Reading a nanobody's interface with FliT

The starting design is a 123-residue nanobody set against the flagellar protein FliT from Carnobacterium. Every structure and outcome here comes from a computer prediction, not from an assay.

Target: MTTDTEWAELRTNVLKNIMILMETWNGSPDEAVEIIAGNQENLDHLKAIEQKLSEDAAFQYTQAEKQLLTVIIPCQQQMMAAIRGEKLKLMNKMKQINQKNKVRDNYVSVERASVFIDKGV

Starting nanobody: QVQLVESGGGLVQAGGSLRLSCAASGSIPSANIYGWYRQAPGKERELVAAISSRGTIVYADSVKGRFTISRDNAKNTVYLQMNSLKPEDTAVYYCNFLYATRYYGGTYVEDYWGKGTPVTVSS

The predicted pose of the binder on its target:
């Protein structure tokens, strides 16, 4: 029979695994996606452990666990921000391509209109 | 493979100090965490302190202010300076080493443990 203390020790180890994977991050959006995906299994383990703990133990993180969370939570936020920033860059590049196509189409139309104007129509 | 060798344990009077060392050998990836755990007779193993390669340090509440974890990357060694020792600190102290790497199609975390070094604090 696994006790609350044994489940809490496993929780600490899962938080350490989450943090070490995050510490491999080079700052890029591509690695952020990989790290978040790689941590999905660790997050599933964390949920399973919390379901086995008594209600009081589930909501009472140890001081060491709280310290780990002070690194994990901001790093998760930073990785999500990097991913959002990359999506914005791609959206802006798509807008640039569309603007270039609109300028080309406008030149064709203006050129045709200029030809008619020069001929006295 | 990583191998861990602890040293520095022993018998000490309350109020005294000890310095534990743990040397890691083998191929050491750049993203890693050293930890010190302890297990008193009849009790569960508990985290005492941890230090990551990026400088993140955590302590158990019971040792904060008395113990200091540090690392020497050139020697692949982690230290635990234990000051103001109490009889409640009596335990076997274990070195722990955790590292992560990324491969094509996945991530990989490995967890290694030393054999332990006993510490006894007498009244």

Numbering is sequential along each chain, with no antibody scheme applied. The nanobody lies across a largely helical surface. Its CDR1 touches target M19, I20 and T24, while CDR2 spans target E23, Q67, L68 and V71. CDR3 follows the helix from target K16 to T24 and reaches out to target E31 and E34. The framework adds hydrogen bonds from Y37 to target N13 and K16. Each variant is made from the current lead and compared with it.

Problem. N32 in CDR1 only grazes target I20 and E23. What does N32V do?

Solution. It is predicted to be severely damaging, and the model cannot place the nanobody with confidence. Such faint contacts do not explain this; perhaps asparagine supports a loop shape that branched valine cannot.

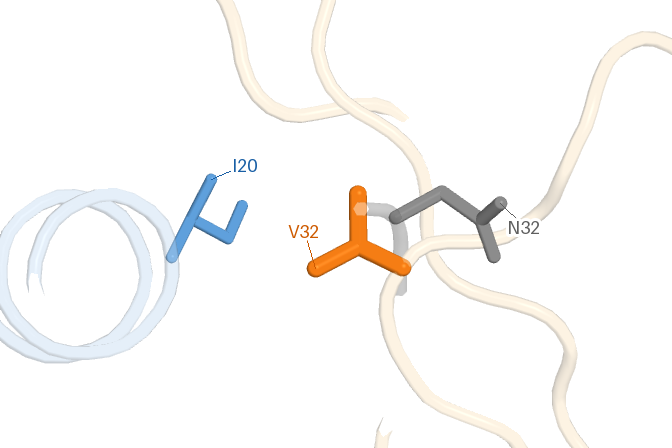
N32V near target I20, with the old side chain gray, the new one orange and target residues blue. In every panel, a dashed line is a polar contact in that particular model; the description keeps to bonds found in a majority of the models.

Problem. In CDR2, V58 rests on target Q67 and L68, and the backbone of Y59 hydrogen-bonds to target Q67. How do V58I and Y59M fare together?

Solution. The pair is predicted to be tolerated, without a gain, so the lead stays. I58 extends to target A64, and M59 keeps the hydrogen bond, as a backbone interaction plausibly would.

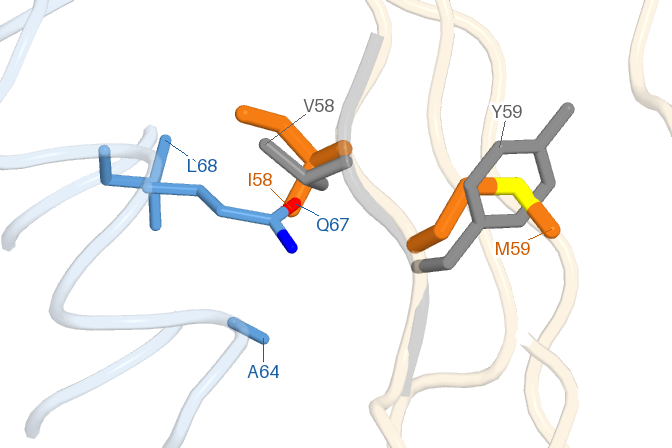
V58I and Y59M with target A64, Q67 and L68.

Problem. In CDR3, A100 sits against target I20 and L21. R102 hydrogen-bonds to target T24 and forms salt bridges with target E31 and E34. What follows from A100Y with R102S?

Solution. The variant is far less likely to bind, by the model, and has no reliable pose. Serine cannot make salt bridges, and tyrosine may crowd the space alanine fills. Either could be responsible.

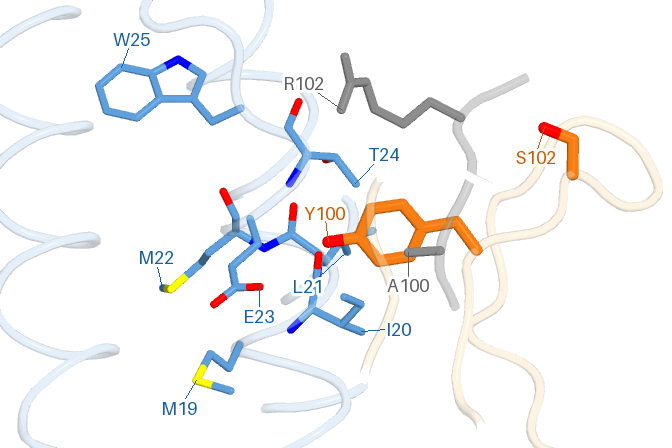
A100Y and R102S laid onto the lead's pose, beside target M19 through W25.

Problem. T56 in CDR2 touches target M19 and V71 and hydrogen-bonds to target E23. Does aspartate suit this spot, in T56D?

Solution. The variant underperforms badly in silico, and its placement is uncertain. A negative charge between two nonpolar side chains and a glutamate probably suffers both poor solvation and repulsion.

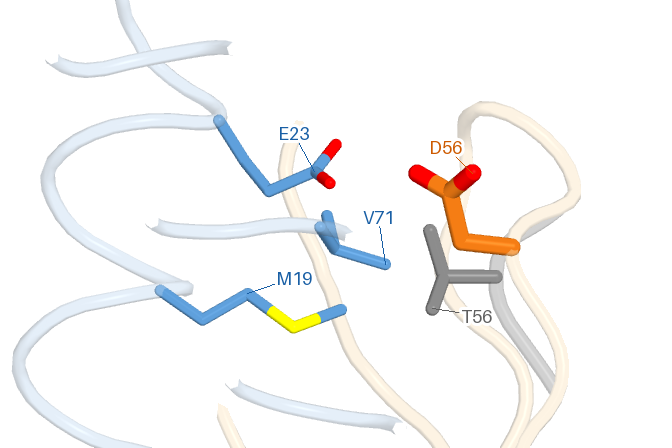
T56D with target M19, E23 and V71.

Problem. R54 in CDR2 lies against target E23 and hydrogen-bonds to the backbone of target E23 and W25. What happens with R54V?

Solution. Predicted binding is much weaker, and no dependable pose emerges. Valine lacks the reach and positive charge that likely suit this acidic end of the target helix.

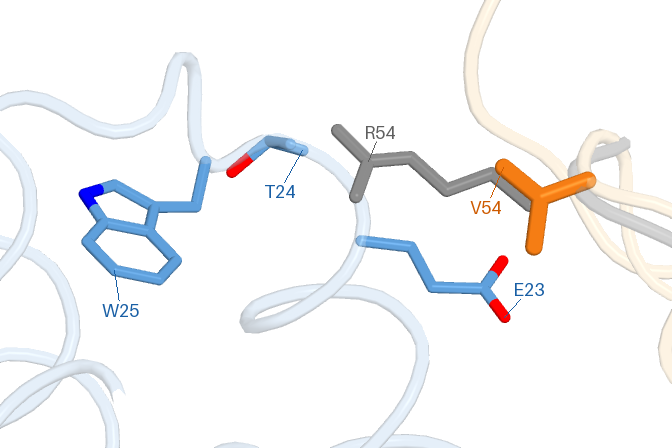
R54V laid onto the lead's pose, with target E23, T24 and W25.

Problem. T107 in CDR3 leans on target L21. How does T107L compare?

Solution. It outperforms the starting design in silico and becomes the current lead. L107 keeps target L21 and also reaches target I35, suggesting that a longer nonpolar side chain covers this hydrophobic patch better. The gain comes even though A100 loses target I20, and R102 loses a hydrogen bond to target T24 and its packing against target E31.

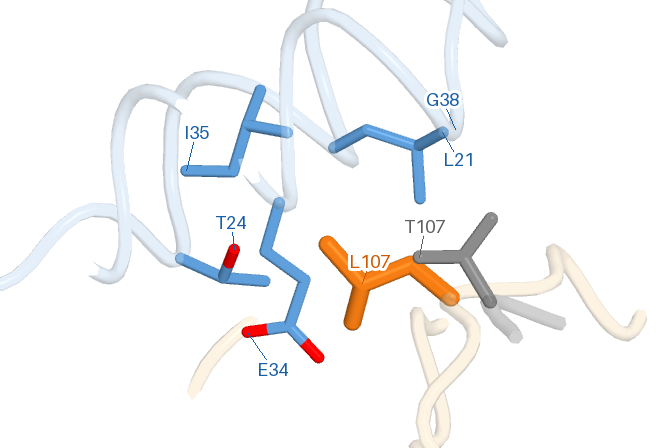
T107L with target L21, T24, E34, I35 and G38.

Problem. In CDR2, S52 hydrogen-bonds to target E23, while I57 hardly meets target Q67. What is the effect of S52L with I57L?

Solution. The pair is predicted to be strongly damaging. L52 gives up the hydrogen bond and presses on target M19 and V71, while L57 stays peripheral. Binder S53 picks up target E23, but T56 loses target M19 and V58 loses target L68. Bulk at position 52 may displace its neighbors, though neither mutation is tested alone.

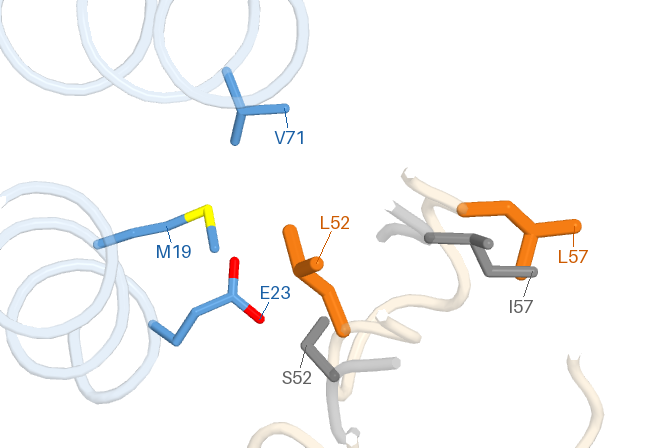
S52L and I57L with target M19, E23 and V71.

Problem. In the current lead, L98 of CDR3 packs against target K16. What does L98Q bring?

Solution. The variant is predicted to bind more tightly and takes over as lead. Q98 hydrogen-bonds to target K16 and N17, and binder I33 shifts from target M19 to K16. An amide probably suits these polar neighbors better than leucine, which offers them no hydrogen-bond partner.

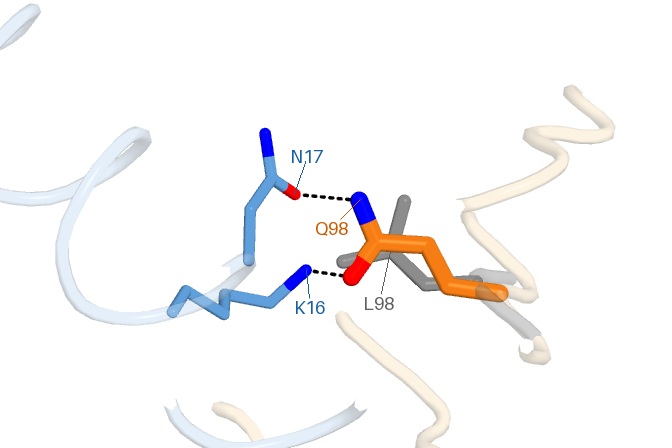
L98Q with target K16 and N17.

Problem. V58 in CDR2 touches target Q67 and L68, and V109 in CDR3 touches target N17, I20 and L21. What if each gains a carbon, through V58I and V109I?

Solution. The combination is predicted to be advantageous, and both mutations are carried forward. Each isoleucine keeps the same partners and may fill its space more snugly, although L107 slips off target L21. V58I brought no gain alongside Y59M, which hints at V109I, but no variant isolates it.

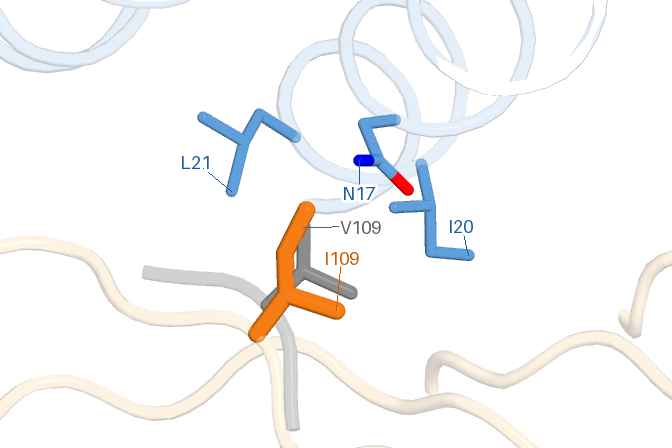
V109I with target N17, I20 and L21.

Problem. I57 in CDR2 makes only glancing contact with target Q67. How does I57S fare?

Solution. It performs on a par with the lead in silico and is not kept. S57 is just as remote, which probably explains the indifference. Elsewhere I58 gains target A64, L107 regains target L21, and T56 loses its hydrogen bond to target E23.

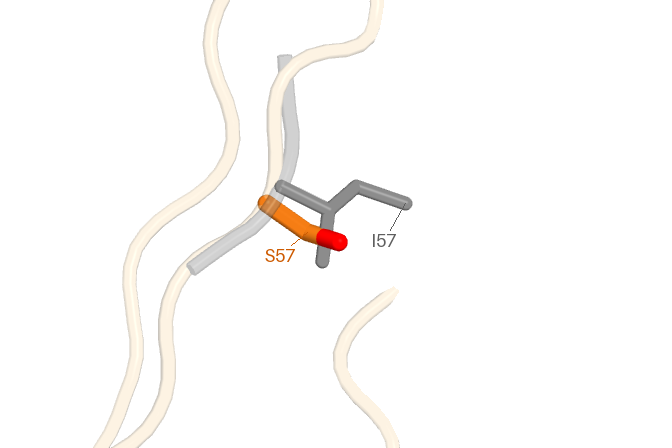
I57S, with no target residue close enough to be drawn.

Problem. I58 in CDR2 lies on target Q67 and L68, and L107 in CDR3 on target I35. What do two rings, I58F and L107H, do here?

Solution. The variant is less likely to bind, by the model. F58 adds target K16 and A64, while H107 trades target I35 for L21 and G38. Binder Y37 and A100 gain contacts, but Q98 loses its hydrogen bond to target K16, and I109 leaves target I20 and L21. The rings may disturb a fit that already works, and the blame cannot be divided between them.

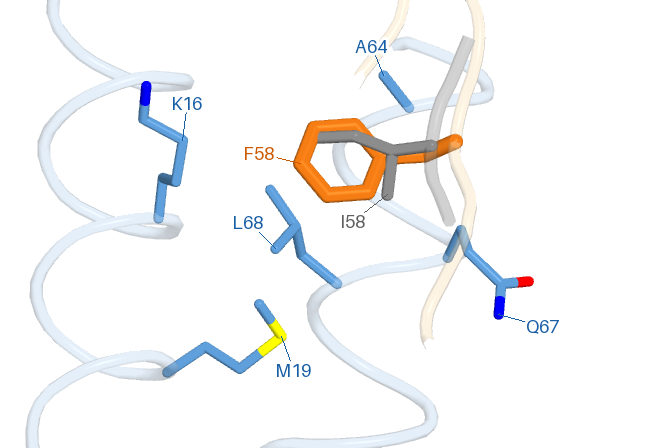
I58F with target K16, M19, A64, Q67 and L68.

Problem. I33 in CDR1 rests against target K16 and I20. What changes with I33M?

Solution. Predicted binding is essentially unchanged, and the lead stands. M33 keeps both partners and adds target M19, while I58 gains target A64 and Q98 gains target I20. Either nonpolar side chain seems to serve.

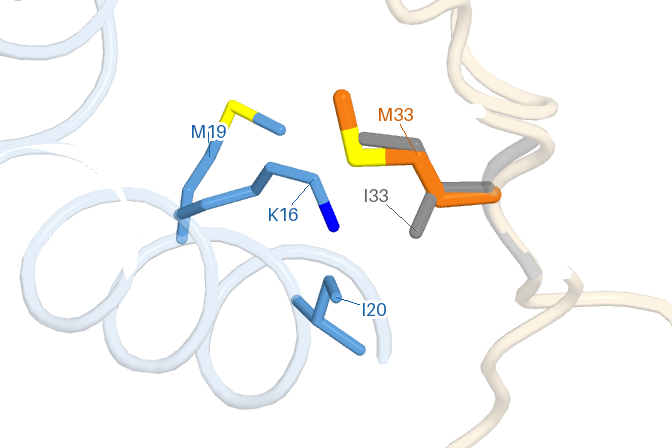
I33M with target K16, M19 and I20.

Problem. T56 still touches target M19 and V71 and hydrogen-bonds to target E23. What happens when T56V replaces its hydroxyl with a methyl?

Solution. The mutation is predicted to be tolerated, but it is not adopted. V56 keeps the packing, binder S53 takes up a hydrogen bond to target E23, and Y37 and I58 gain contact with target K16. Set beside T56D, this suggests that a compact, uncharged side chain matters more than the hydroxyl.

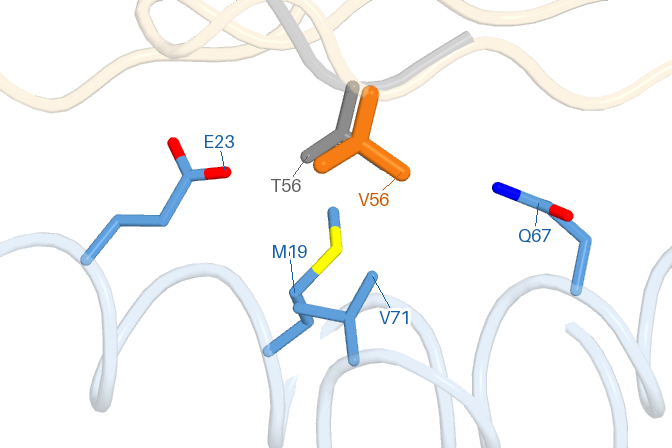
T56V with target M19, E23, Q67 and V71.

Problem. R54 still meets target E23 and hydrogen-bonds to the backbone there and at target W25. How does lysine compare, in R54K?

Solution. The variant is about as likely to bind as the lead, by the model, and does not replace it. K54 lies against target E23 without the backbone hydrogen bonds, while I58 adds target A64 and L107 adds target L21. Given the result with valine, length and positive charge appear to count for more than those bonds.

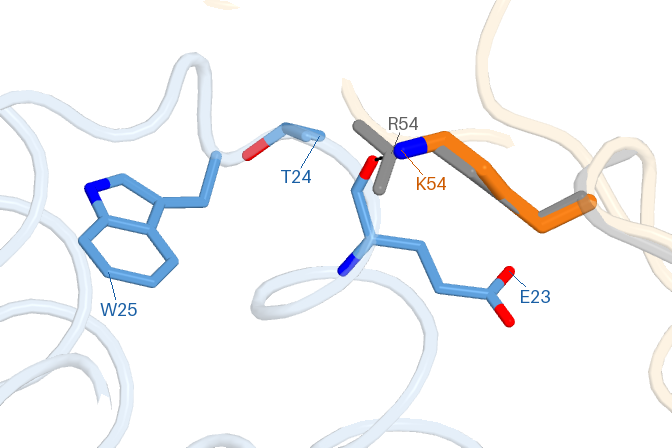
R54K with target E23, T24 and W25.

Problem. N96 in CDR3 hydrogen-bonds to target K16. What does shortening it with N96S do?

Solution. The variant matches the lead in silico, so N96 stays. S96 has no lasting target contact, and L107 regains target L21. The lost bond may be dispensable because binder Q98 also engages target K16.

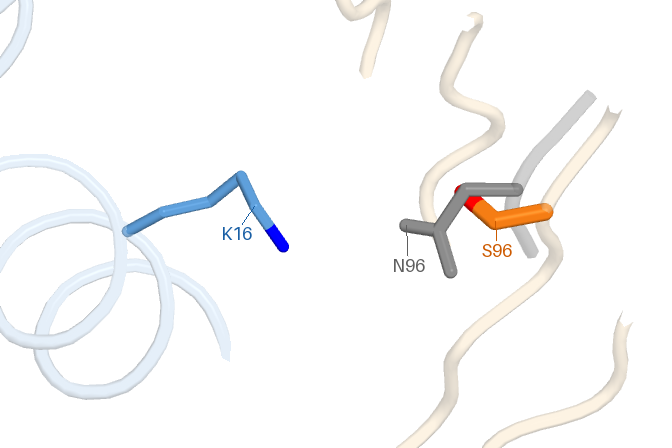
N96S with target K16.

Problem. In CDR3, R102 forms salt bridges with target E31 and E34, and I109 covers target N17, I20 and L21. What if R102I and I109R exchange these side chains?

Solution. The variant is predicted to bind far more weakly. I102 merely touches target E31, and R109 retains only target L21. Binder E44 loses target E6, and new contacts from Y37, I58 and L107 do not compensate. Removing a positive charge from an acidic patch and putting one on a largely hydrophobic patch could each be costly.

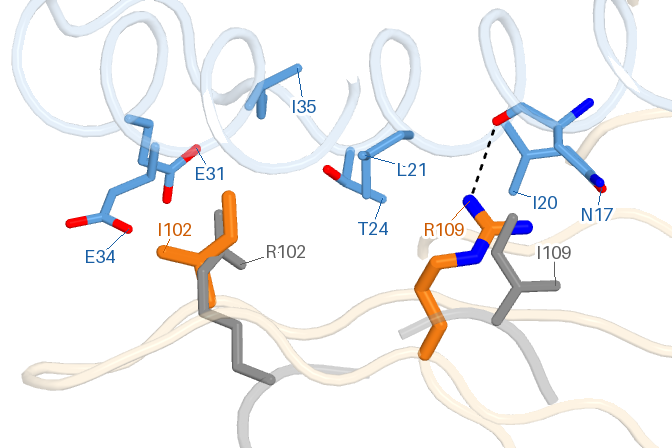
R102I and I109R with target N17, I20, L21, T24, E31, E34 and I35.

Problem. In the current lead, Y59 of CDR2 just brushes target A64 and Q67. What comes of Y59W?

Solution. It is predicted to be neutral and is not retained. W59 packs against target Q67 and hydrogen-bonds to it through the backbone, while binder D61 loses its bond to the backbone of target Q63. The gain and loss may cancel.

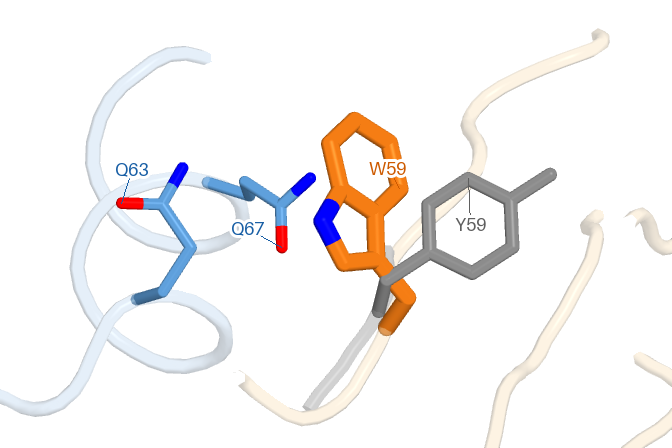
Y59W with target Q63 and Q67.

Problem. I58 in CDR2 sits on target Q67 and L68. How does I58R fare?

Solution. It underperforms severely in silico, leaving no trustworthy pose. A long, charged side chain is probably ill suited to lying against target L68, with the positive target K16 nearby.

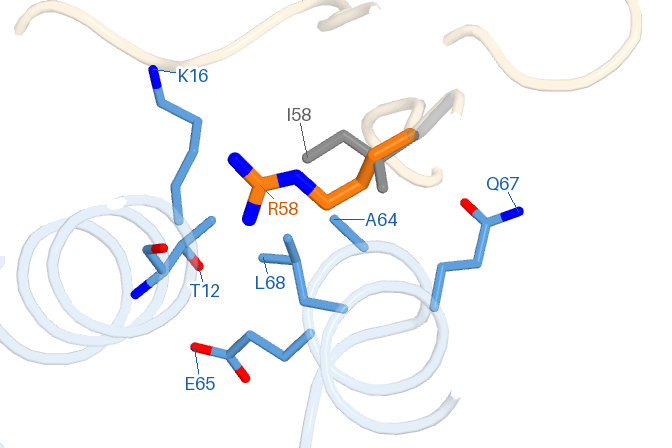
I58R laid onto the lead's pose, with target T12, K16, A64, E65, Q67 and L68.

The best design overall carries V58I, L98Q, T107L and V109I. It is predicted to bind much more tightly than the starting nanobody, and its interface is modelled with confidence.

Final nanobody: QVQLVESGGGLVQAGGSLRLSCAASGSIPSANIYGWYRQAPGKERELVAAISSRGTIIYADSVKGRFTISRDNAKNTVYLQMNSLKPEDTAVYYCNFQYATRYYGGLYIEDYWGKGTPVTVSS

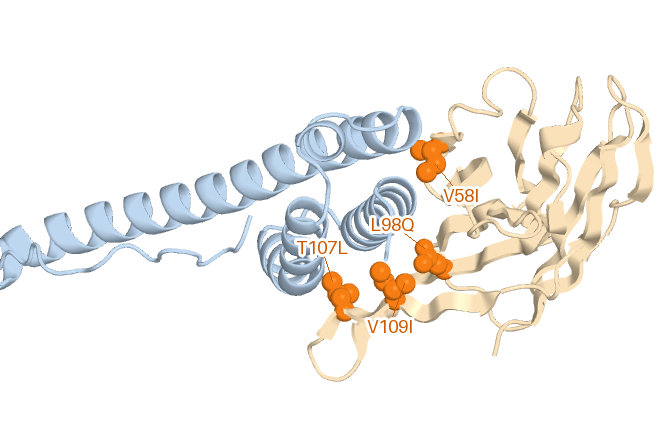
The whole final complex, with the target pale blue, the binder pale orange and the side chains that differ from the start as orange spheres.

What does this target want from a binder? The predictions favor nonpolar, aliphatic side chains on its hydrophobic patches: leucine at binder position 107 for target I35, isoleucine at 109 for target I20 and L21, valine or isoleucine at 58 for target L68, and isoleucine or methionine at 33 for target I20. At its polar sites they favor glutamine at 98 for target K16 and N17, arginine or lysine at 54 beside target E23, and arginine at 102 for target E31 and E34. Position 56 does best compact and uncharged, while 57, 59 and 96 accept the substitutions made in neutral variants.

The predictions argue against valine at binder positions 32 and 54, aspartate at 56 and arginine at 58. With less certainty, because these mutations come in pairs, they also discourage bulk at 52 and 100, rings at 58 and 107, a positive charge at 109 and loss of the charge at 102.